# Antibody variants against a mycobacterial Roadblock/LAMTOR2 domain protein

The target is a Roadblock/LAMTOR2 domain-containing protein from Mycobacteriaceae, possibly one domain of a longer chain. The site spans helices, strands and loops, and the binder is an antibody Fv.

Target sequence: MSVSWRETASDDCQADFDALLDECIGIAANNLVRNWGLDPTAIAVDARGGKSVVMAEDSHGLSSREELVNSLRSSASAIRSFAIVSRVSDDSADTLIEIHLEHRDIAIQMVFPYEIPDSATFDLGTPRSAVADHRLFTREYR

Starting design: VH: QVQLVQSGAEVKKPGASVKVSCKAFGYTSNKYIMHWVRQAPGQGLEWVGWIFFNSDITNYAQKFQGRVTMTRDTSISTAYMELSRLRSDDTAVYYCARSINYLTGFDIWGQGTMVTVSS VL: DIQMTQSPSSVSASVGDRVTIACRASESIGIALNWYQQRPGKAPQLLIYAADRLESGVPSRFSGSGSGTDFTLTINSLQPEDFATYYCQQSLRSPNTFGGGTKLEIK

Predicted structure:
């Protein structure tokens, strides 16, 4: 585990990421356990800790996440952090969720394998995490 | 076509609790935000909070934190707001209102539920 | 909290008049500003969202403008059904505060 934002990021960034991560996992669990599908969903945190939710209407690949980021740009000056939760797939069975966490200081991408052994249980595996490029707080907005 | 129907008027004593329901008709998606807004007699609109109907995520105005609980039951397309430790200045019409995200406004409103708190 | 100040608090006007209602935010809210109409005894109804976007089914005589802190609702050629109370609302930050309202009365 070479990247540890819990050791290098500011206290405010760590607190935001912990809360956003829990909330994104909750969104994924609620939707996937109930077989509702999981469209890309963003949670944004304002300067006072207030939350906002933005949902993609219909996803056709990468454009849905780009549409969420574009929607957040109209209020970027008021957002201190955000996350986007998405269902993703690799070469095998499609049992992955991706959570993009972003603060002005750092952006982190986390990918979780998951299992749904019964209608009430959502089991997360060990994530792969890495420093990611900023999607909203680019050089222009930092 | 999409309609929000709220439970009937309530009369309560100070110190009691009230639970108002808001049922959605004509819309099968659970991917929306349900807001609660109140209006005291002769006064303006006051935002209470929201619940993301798709999940358990809530966000309350600080003024109501600790006294308000918002829940939902997706099987019957119904949202709830419970306000505890009622006092006379909680007398108001309570509205539920839907939005898709924070930039689209509250496009569908319930008819309102009058809650009267008197001794 | 972001305070939303509407002016005037009331206005008297005649059918056919042009009316302008102002809304000022205590901090910049970008374009996250909505306008609602409330007739007596009824729930509010969305007129304008994102500062200048007309909600579906709202007559074109209604328009919104502004960004940042200063916003305006304009009603061109008032109709009898337009006599109501109008509220602005910011949706950028919690709590999503409303303005104090503007009551539009028939002269």
């Amino acid at each position: 585990m070479s990247v540890s934002w819990r050791e290098t990021a500011s206290d405010d960034c760590q607190a935001d990421f912990d809360a956003l991560l829990d909330e994104c996992i909750g969104i994924a669990a609620n939707n996937l356990v109930r077989n509702w599908g999981l469209d890309p969903t963003a949670i944004a945190v304002d300067a006072r800790g207030g939350k906002s939710v933005v949902m993609a209407e219909d996803s056709h690949g990468l454009s849905s996440r780009e549409e969420l980021v574009n929607s957040l740009r109209s209020s970027a000056s008021a957002i201190r952090s955000f996350a986007i939760v998405s269902r993703v797939s690799d070469d095998s069975a499609d049992t992955l969720i991706e959570i993009h966490l972003e603060h002005r200081d750092i952006a982190i991408q986390m990918v979780f394998p998951y299992e749904i052994p019964d209608s009430a249980t959502f089991d997360l595996g060990t994530p792969r995490s890495a420093v990611a490029d900023h999607r909203l707080f680019t050089r222009e907005y930092r | 076509q999409v309609q929000l129907v709220q439970s009937g008027a309530e009369v309560k004593k100070p110190g009691a609790s009230v639970k108002v329901s808001c049922k959605a008709f004509g819309y099968t998606s659970n991917k929306y935000i349900m807001h609660w807004v109140r209006q005291a007699p002769g006064q303006g609109l006051e935002w209470v909070g929201w619940i993301f109907f798709n999940s358990d995520i809530t966000n309350y105005a600080q003024k109501f934190q600790g006294r308000v609980t918002m829940t939902r039951d997706t099987s019957i397309s119904t949202a709830y707001m419970e306000l505890s430790r009622l006092r006379s200045d909680d007398t108001a019409v309570y509205y539920c209102a839907r939005s898709i995200n924070y930039l689209t406004g509250f496009d569908i409103w319930g008819q309102g539920t009058m809650v009267t708190v008197s001794s | 909290d972001i305070q939303m100040t509407q002016s005037p608090s009331s206005v008297s006007a005649s059918v056919g008049d042009r009316v302008t209602i102002a809304c000022r935010a205590s901090e910049s809210i970008g374009i996250a500003l909505n306008w609602y109409q409330q007739r007596p005894g009824k729930a509010p109804q969305l007129l304008i969202y994102a500062a200048d976007r007309l909600e579906s089914g709202v007559p074109s005589r209604f328009s919104g403008s502004g960004s940042g802190t200063d916003f305006t609702l304009t009603i061109n050629s008032l109709q009898p059904e337009d006599f109501a109370t109008y509220y602005c609302q910011q949706s950028l930050r919690s709590p999503n505060t409303f303005g104090g309202g503007t009551k539009l009365e028939i002269k």

Numbering is sequential along each chain. Every structure and effect described here comes from computational prediction rather than measurement.

## 1. Heavy-chain S99A

Heavy-chain Ser99, in CDR-H3, has no lasting contact with the target. S99A on the target: probable improvement, and this variant becomes the working design. Alanine makes no lasting contact either, but heavy-chain Tyr102 gains a hydrogen bond to the backbone of target Ser71. The benefit may come indirectly, through loop shape.

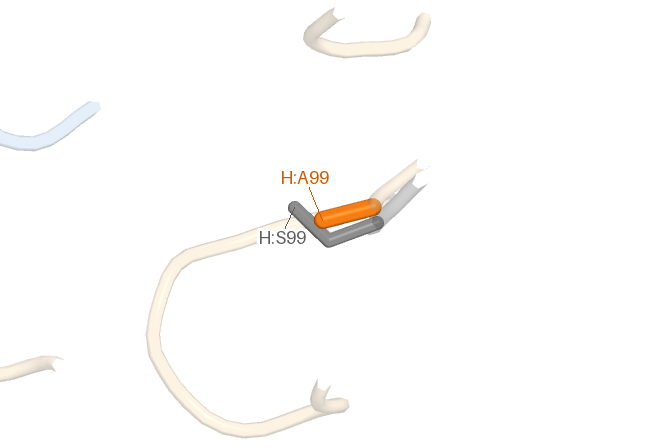
Heavy-chain S99A, with the old side chain gray and the new one orange; target residues, blue in close-ups, are too distant to appear. Only one of the repeated predictions is pictured each time, with dashes for its possible hydrogen bonds; the text goes by what most predictions agree on, which may be fewer bonds.

## 2. Heavy-chain I57L

Heavy-chain Ile57, in CDR-H2, rests against the target's helical Glu23 and Ile27. Introduced into this binder, I57L is predicted to be neutral for binding and is not kept. Leucine trades target Ile27 for Ile43, plausibly an even hydrophobic exchange. Contacts added elsewhere bring no evident benefit.

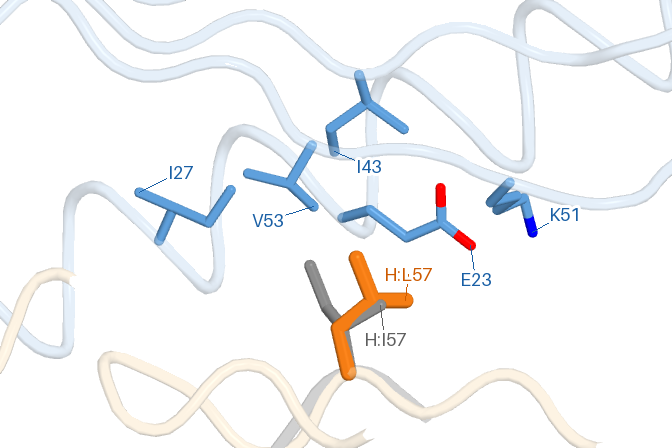
Heavy-chain I57L with target Glu23, Ile27 and Ile43.

## 3. Heavy-chain N101I

Heavy-chain Asn101, in CDR-H3, lies against Val54 on a target strand. The N101I variant is predicted to bind far less strongly than the working design and is dropped. It cannot be placed reliably, so its contacts are unknown. A branched, nonpolar side chain may fit poorly where the amide sits.

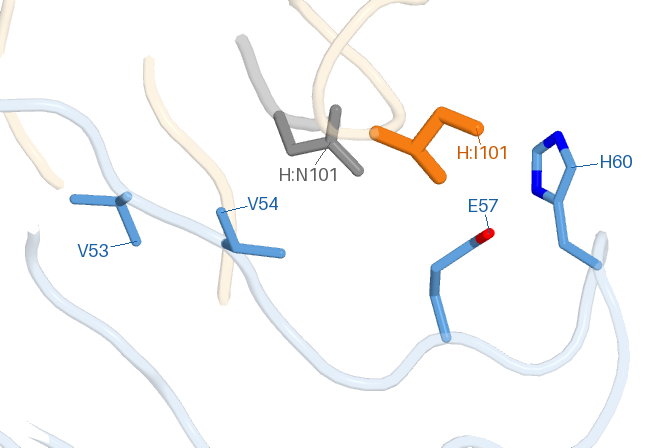
Heavy-chain N101I, overlaid on the earlier pose, with target Val53, Val54, Glu57 and His60.

## 4. Heavy-chain F52L

Heavy-chain Phe52, in CDR-H2, covers target Ile27, Thr41, Val53 and Met55. F52L on the target: probable large improvement, carried forward. Leucine retains the hydrophobic partners and gives up Thr41. Heavy-chain Asn54 adds packing and a backbone hydrogen bond with target Asn31, while heavy-chain Lys31 leaves target Met55 and bonds to the backbone of target Trp36. The smaller side chain may let the surrounding loops settle more closely.

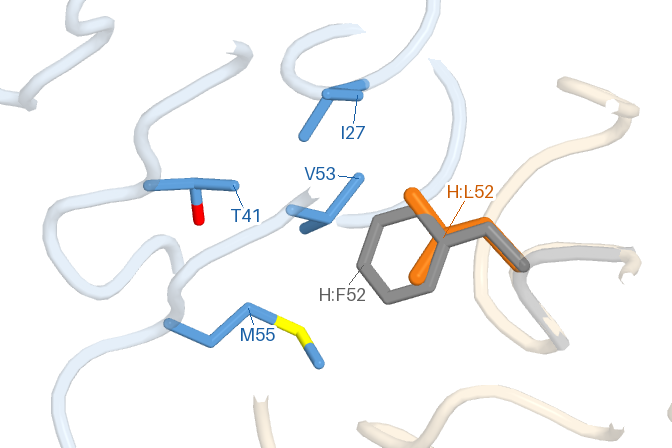
Heavy-chain F52L with target Ile27, Thr41, Val53 and Met55.

## 5. Heavy-chain N30T

Heavy-chain Asn30, in CDR-H1, leans on Trp36 in a target loop. In this binder, N30T is a large predicted setback and is discarded. Threonine still meets Trp36, but heavy-chain Lys31 loses its hydrogen bond there, and heavy-chain Thr104 and light-chain Tyr49 leave target His60. Branching near the backbone may shift how the antibody sits.

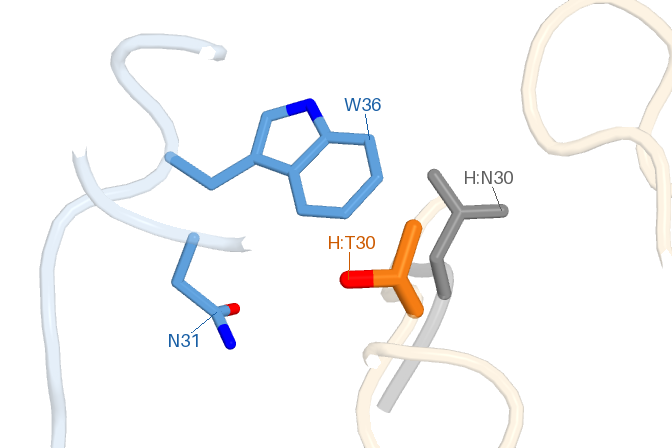
Heavy-chain N30T with target Asn31 and Trp36.

## 6. Heavy-chain S55K

Heavy-chain Ser55, in CDR-H2, only grazes target Gly26, Ile27 and Asn30. The S55K variant is expected to bind much less strongly than the working design, so serine stays. No dependable placement emerges. There may be too little room beside the target helix for a long, charged side chain.

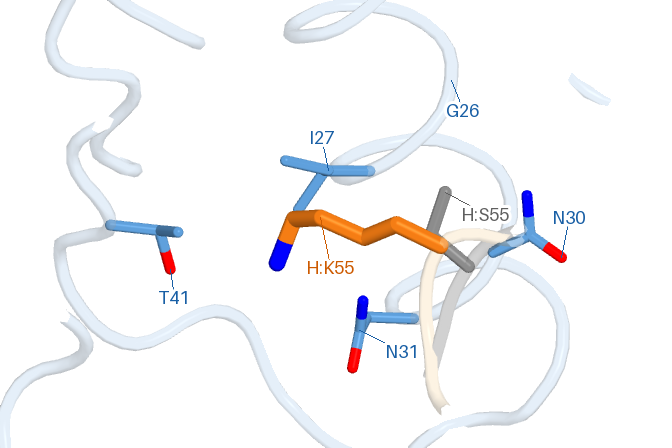
Heavy-chain S55K, overlaid on the earlier pose, with target Gly26, Ile27 and Asn30.

## 7. Heavy-chain N54H

Heavy-chain Asn54, in CDR-H2, touches target Trp36 and hydrogen-bonds to target Asn31 through both backbone and side chain. N54H on the target: probable impairment, not kept. Histidine touches both residues and reaches target Met55, but the hydrogen bonds disappear. Extra packing apparently cannot replace them.

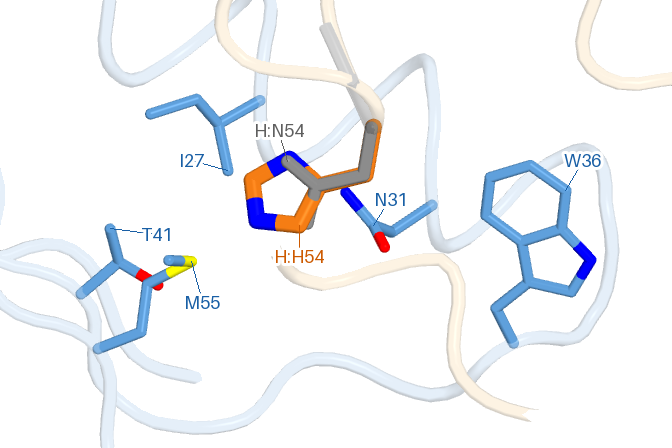
Heavy-chain N54H with target Asn31, Trp36 and Met55.

## 8. Heavy-chain L52W + N101D

Heavy-chain Leu52 contacts target Ile27, Val53 and Met55. Heavy-chain Asn101 meets target Val54 and, in this working design, hydrogen-bonds to the Met55 backbone. Introduced together, L52W + N101D are a large computed setback, and neither is retained. The complex has no trustworthy arrangement. Tryptophan's bulk, aspartate's charge or both could be responsible.

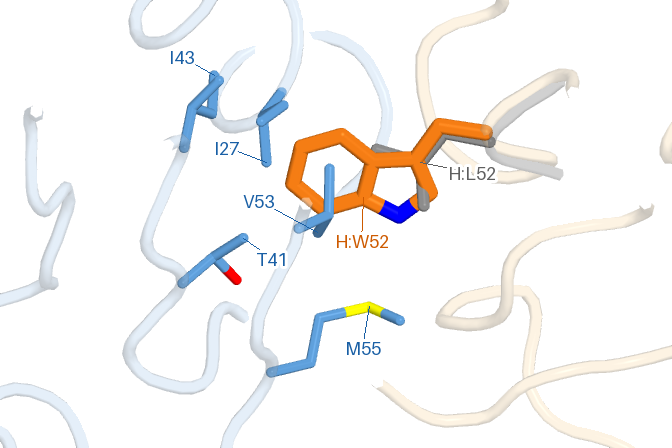
Heavy-chain L52W, overlaid on the earlier pose, with target Ile27, Val53 and Met55.

## 9. Heavy-chain N101R

Arginine replaces heavy-chain Asn101, the partner of target Val54 and the Met55 backbone. The N101R variant is predicted to bind far more weakly than the working design and is set aside. Its position on the target is uncertain. Taken with isoleucine, this suggests a need for asparagine's particular shape and neutral polarity.

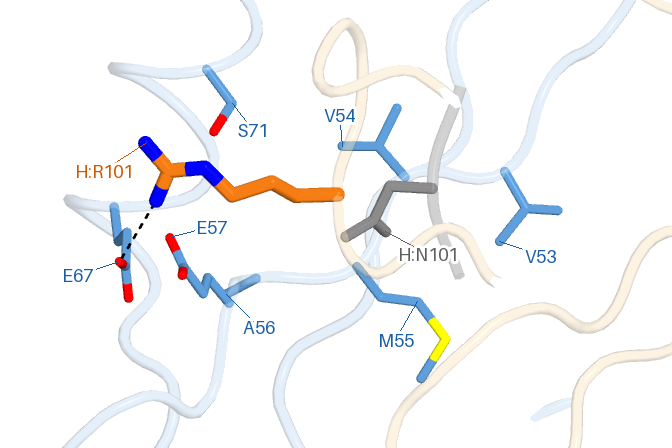
Heavy-chain N101R with target Val54, Met55, Glu57 and Glu67.

## 10. Light-chain L92T + R93Y

In CDR-L3, light-chain Leu92 contacts target Ser75 and Ala78, and light-chain Arg93 contacts target Asp46 and Ala78. L92T + R93Y on the target: probable improvement, and both enter the working design.

Threonine only brushes the target, while tyrosine keeps arginine's partners. Light-chain Glu27 gains a salt bridge with target Arg48, and heavy-chain Leu103 settles against target Ser71 and Ser74, although contacts with target His60 are lost. Removing a positive charge near Arg48 may help, but neither replacement can be credited alone.

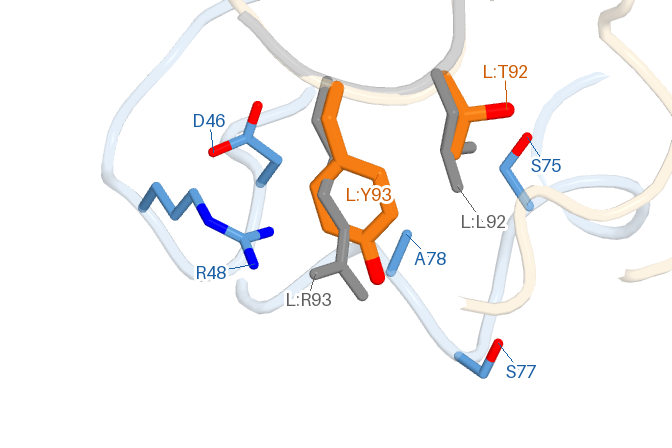
Light-chain L92T + R93Y with target Asp46, Arg48, Ser75 and Ala78.

## 11. Heavy-chain Y32F

Heavy-chain Tyr32, in CDR-H1, makes marginal contact with target Met55. Introduced here, Y32F is a neutral change for predicted binding, and tyrosine stays. Phenylalanine skims the same residue, suggesting that the hydroxyl contributes little.

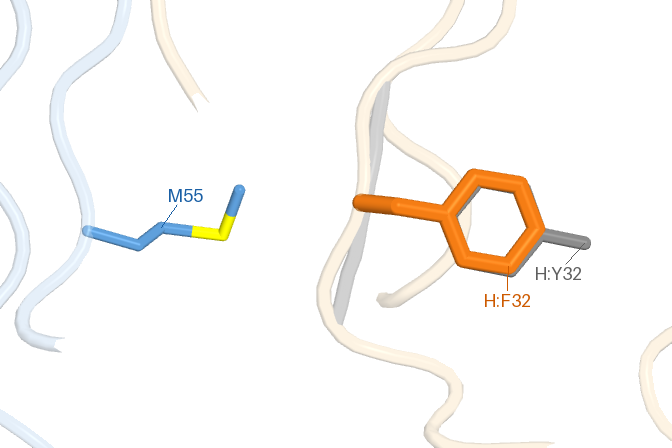
Heavy-chain Y32F with target Met55.

## 12. Heavy-chain N101V

Heavy-chain Asn101 still rests on target Val54. The N101V variant is expected to bind far less strongly than the working design and is dropped. Valine touches target Met55 instead. Neighbouring heavy-chain Tyr102 loses its packing against target Ser52 and its hydrogen bonds to the backbones of target Val53 and Ser71. Asparagine may hold the loop so that Tyr102 can engage, which would fit the other replacements here too.

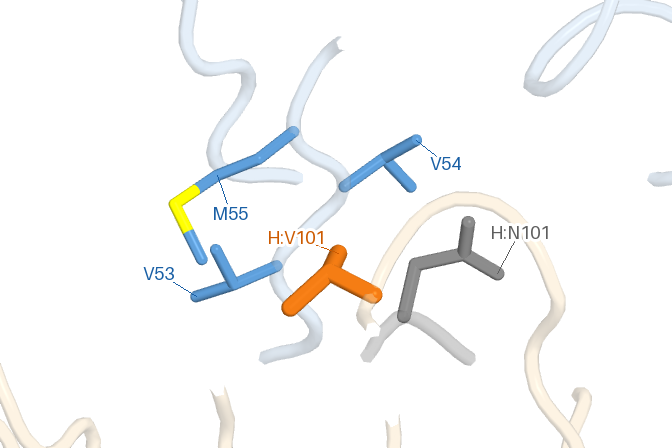
Heavy-chain N101V with target Val53, Val54 and Met55.

## 13. Heavy-chain N59D

Heavy-chain Asn59, in CDR-H2, lies along target Lys51 and hydrogen-bonds to its backbone. N59D on the target: probable wash, not carried forward. Aspartate keeps the packing, loses the bond and forms no salt bridge. That hydrogen bond seems dispensable, or the added charge offsets its loss.

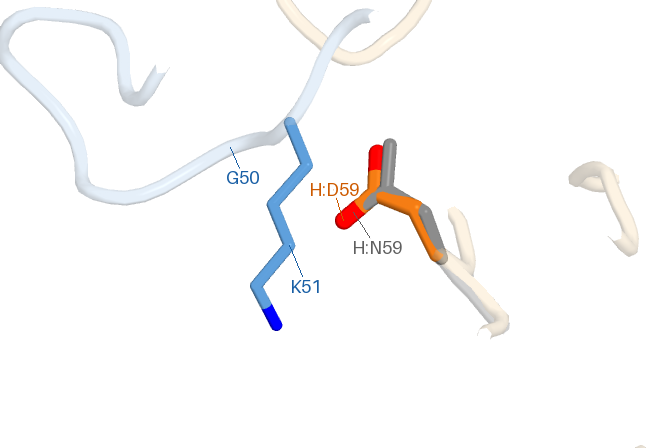
Heavy-chain N59D with target Gly50 and Lys51.

## 14. Heavy-chain L52V + light-chain Y93R

Heavy-chain Leu52 sits against target Ile27, Val53 and Met55, and light-chain Tyr93 against target Asp46 and Ala78. In this binder, L52V + Y93R is a large predicted setback and is discarded. No reliable complex is available to explain it. Valine may be too short for the hydrophobic patch, but the returning arginine could also contribute.

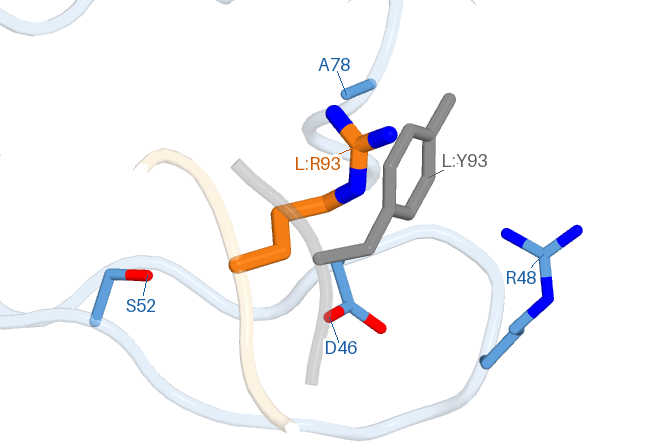
Light-chain Y93R, overlaid on the earlier pose, with target Asp46, Arg48 and Ala78.

## 15. Heavy-chain I57L

Heavy-chain Ile57 still touches target Glu23 and Ile27 in the current background. The I57L variant is predicted to bind about as strongly as the working design, which keeps isoleucine. Leucine again exchanges target Ile27 for Ile43, so either shape appears acceptable.

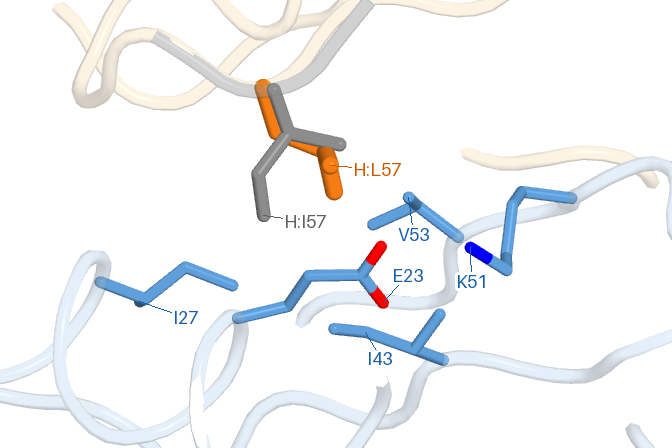
Heavy-chain I57L with target Glu23, Ile27 and Ile43.

## 16. Heavy-chain K31T + light-chain T92L

Heavy-chain Lys31, in CDR-H1, forms a salt bridge with target Asp39, while light-chain Thr92 lightly contacts target Asp46, Ser75 and Ala78. K31T + T92L on the target: probable impairment, not kept. Heavy-chain Thr31 meets target Met55, and light-chain Leu92 rests on target Ser75 and Ala78. Heavy-chain Tyr102 gains target Leu72, while heavy-chain Leu103 loses target Ser74. The missing salt bridge is a plausible cause, though the pair does not isolate it.

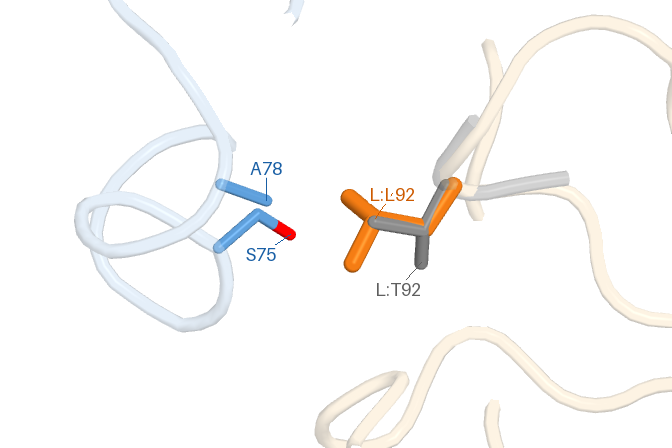
Light-chain T92L with target Ser75 and Ala78.

## The resulting design

The best design overall is variant 10, carrying heavy-chain F52L + S99A and light-chain L92T + R93Y. Its predicted binding is far better than that of the starting design, and its interface is modelled with confidence.

Final sequence: VH: QVQLVQSGAEVKKPGASVKVSCKAFGYTSNKYIMHWVRQAPGQGLEWVGWILFNSDITNYAQKFQGRVTMTRDTSISTAYMELSRLRSDDTAVYYCARAINYLTGFDIWGQGTMVTVSS VL: DIQMTQSPSSVSASVGDRVTIACRASESIGIALNWYQQRPGKAPQLLIYAADRLESGVPSRFSGSGSGTDFTLTINSLQPEDFATYYCQQSTYSPNTFGGGTKLEIK

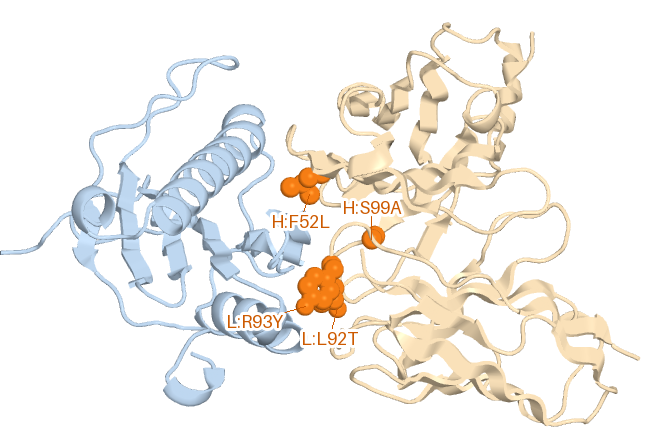
The final complex, with the target pale blue, the binder pale orange and side chains that differ from the start as orange spheres.

## What this target wants

The predictions favor a medium-sized hydrophobic residue at heavy-chain position 52, with leucine preferred to phenylalanine against target Ile27, Val53 and Met55. Nearby, they favor heavy-chain Asn54 for hydrogen bonding to target Asn31, a small residue at heavy-chain position 55, and heavy-chain Asn30 against target Trp36. In CDR-H3, heavy-chain Ala99 and Asn101 appear to support Tyr102 of the same loop, which bridges a target strand and helix.

On evidence from paired replacements only, the predictions also favor light-chain Thr92 with Tyr93 near target Asp46 and Ala78, and a positive heavy-chain Lys31 opposite target Asp39. Heavy-chain positions 32, 57 and 59 accept the conservative replacements tried, without gain.

The heavy-chain changes to avoid are threonine at 30, histidine at 54, lysine at 55, and isoleucine, valine or arginine at 101. Tryptophan or valine at 52 and aspartate at 101 are also suspect, although each appears only alongside another replacement.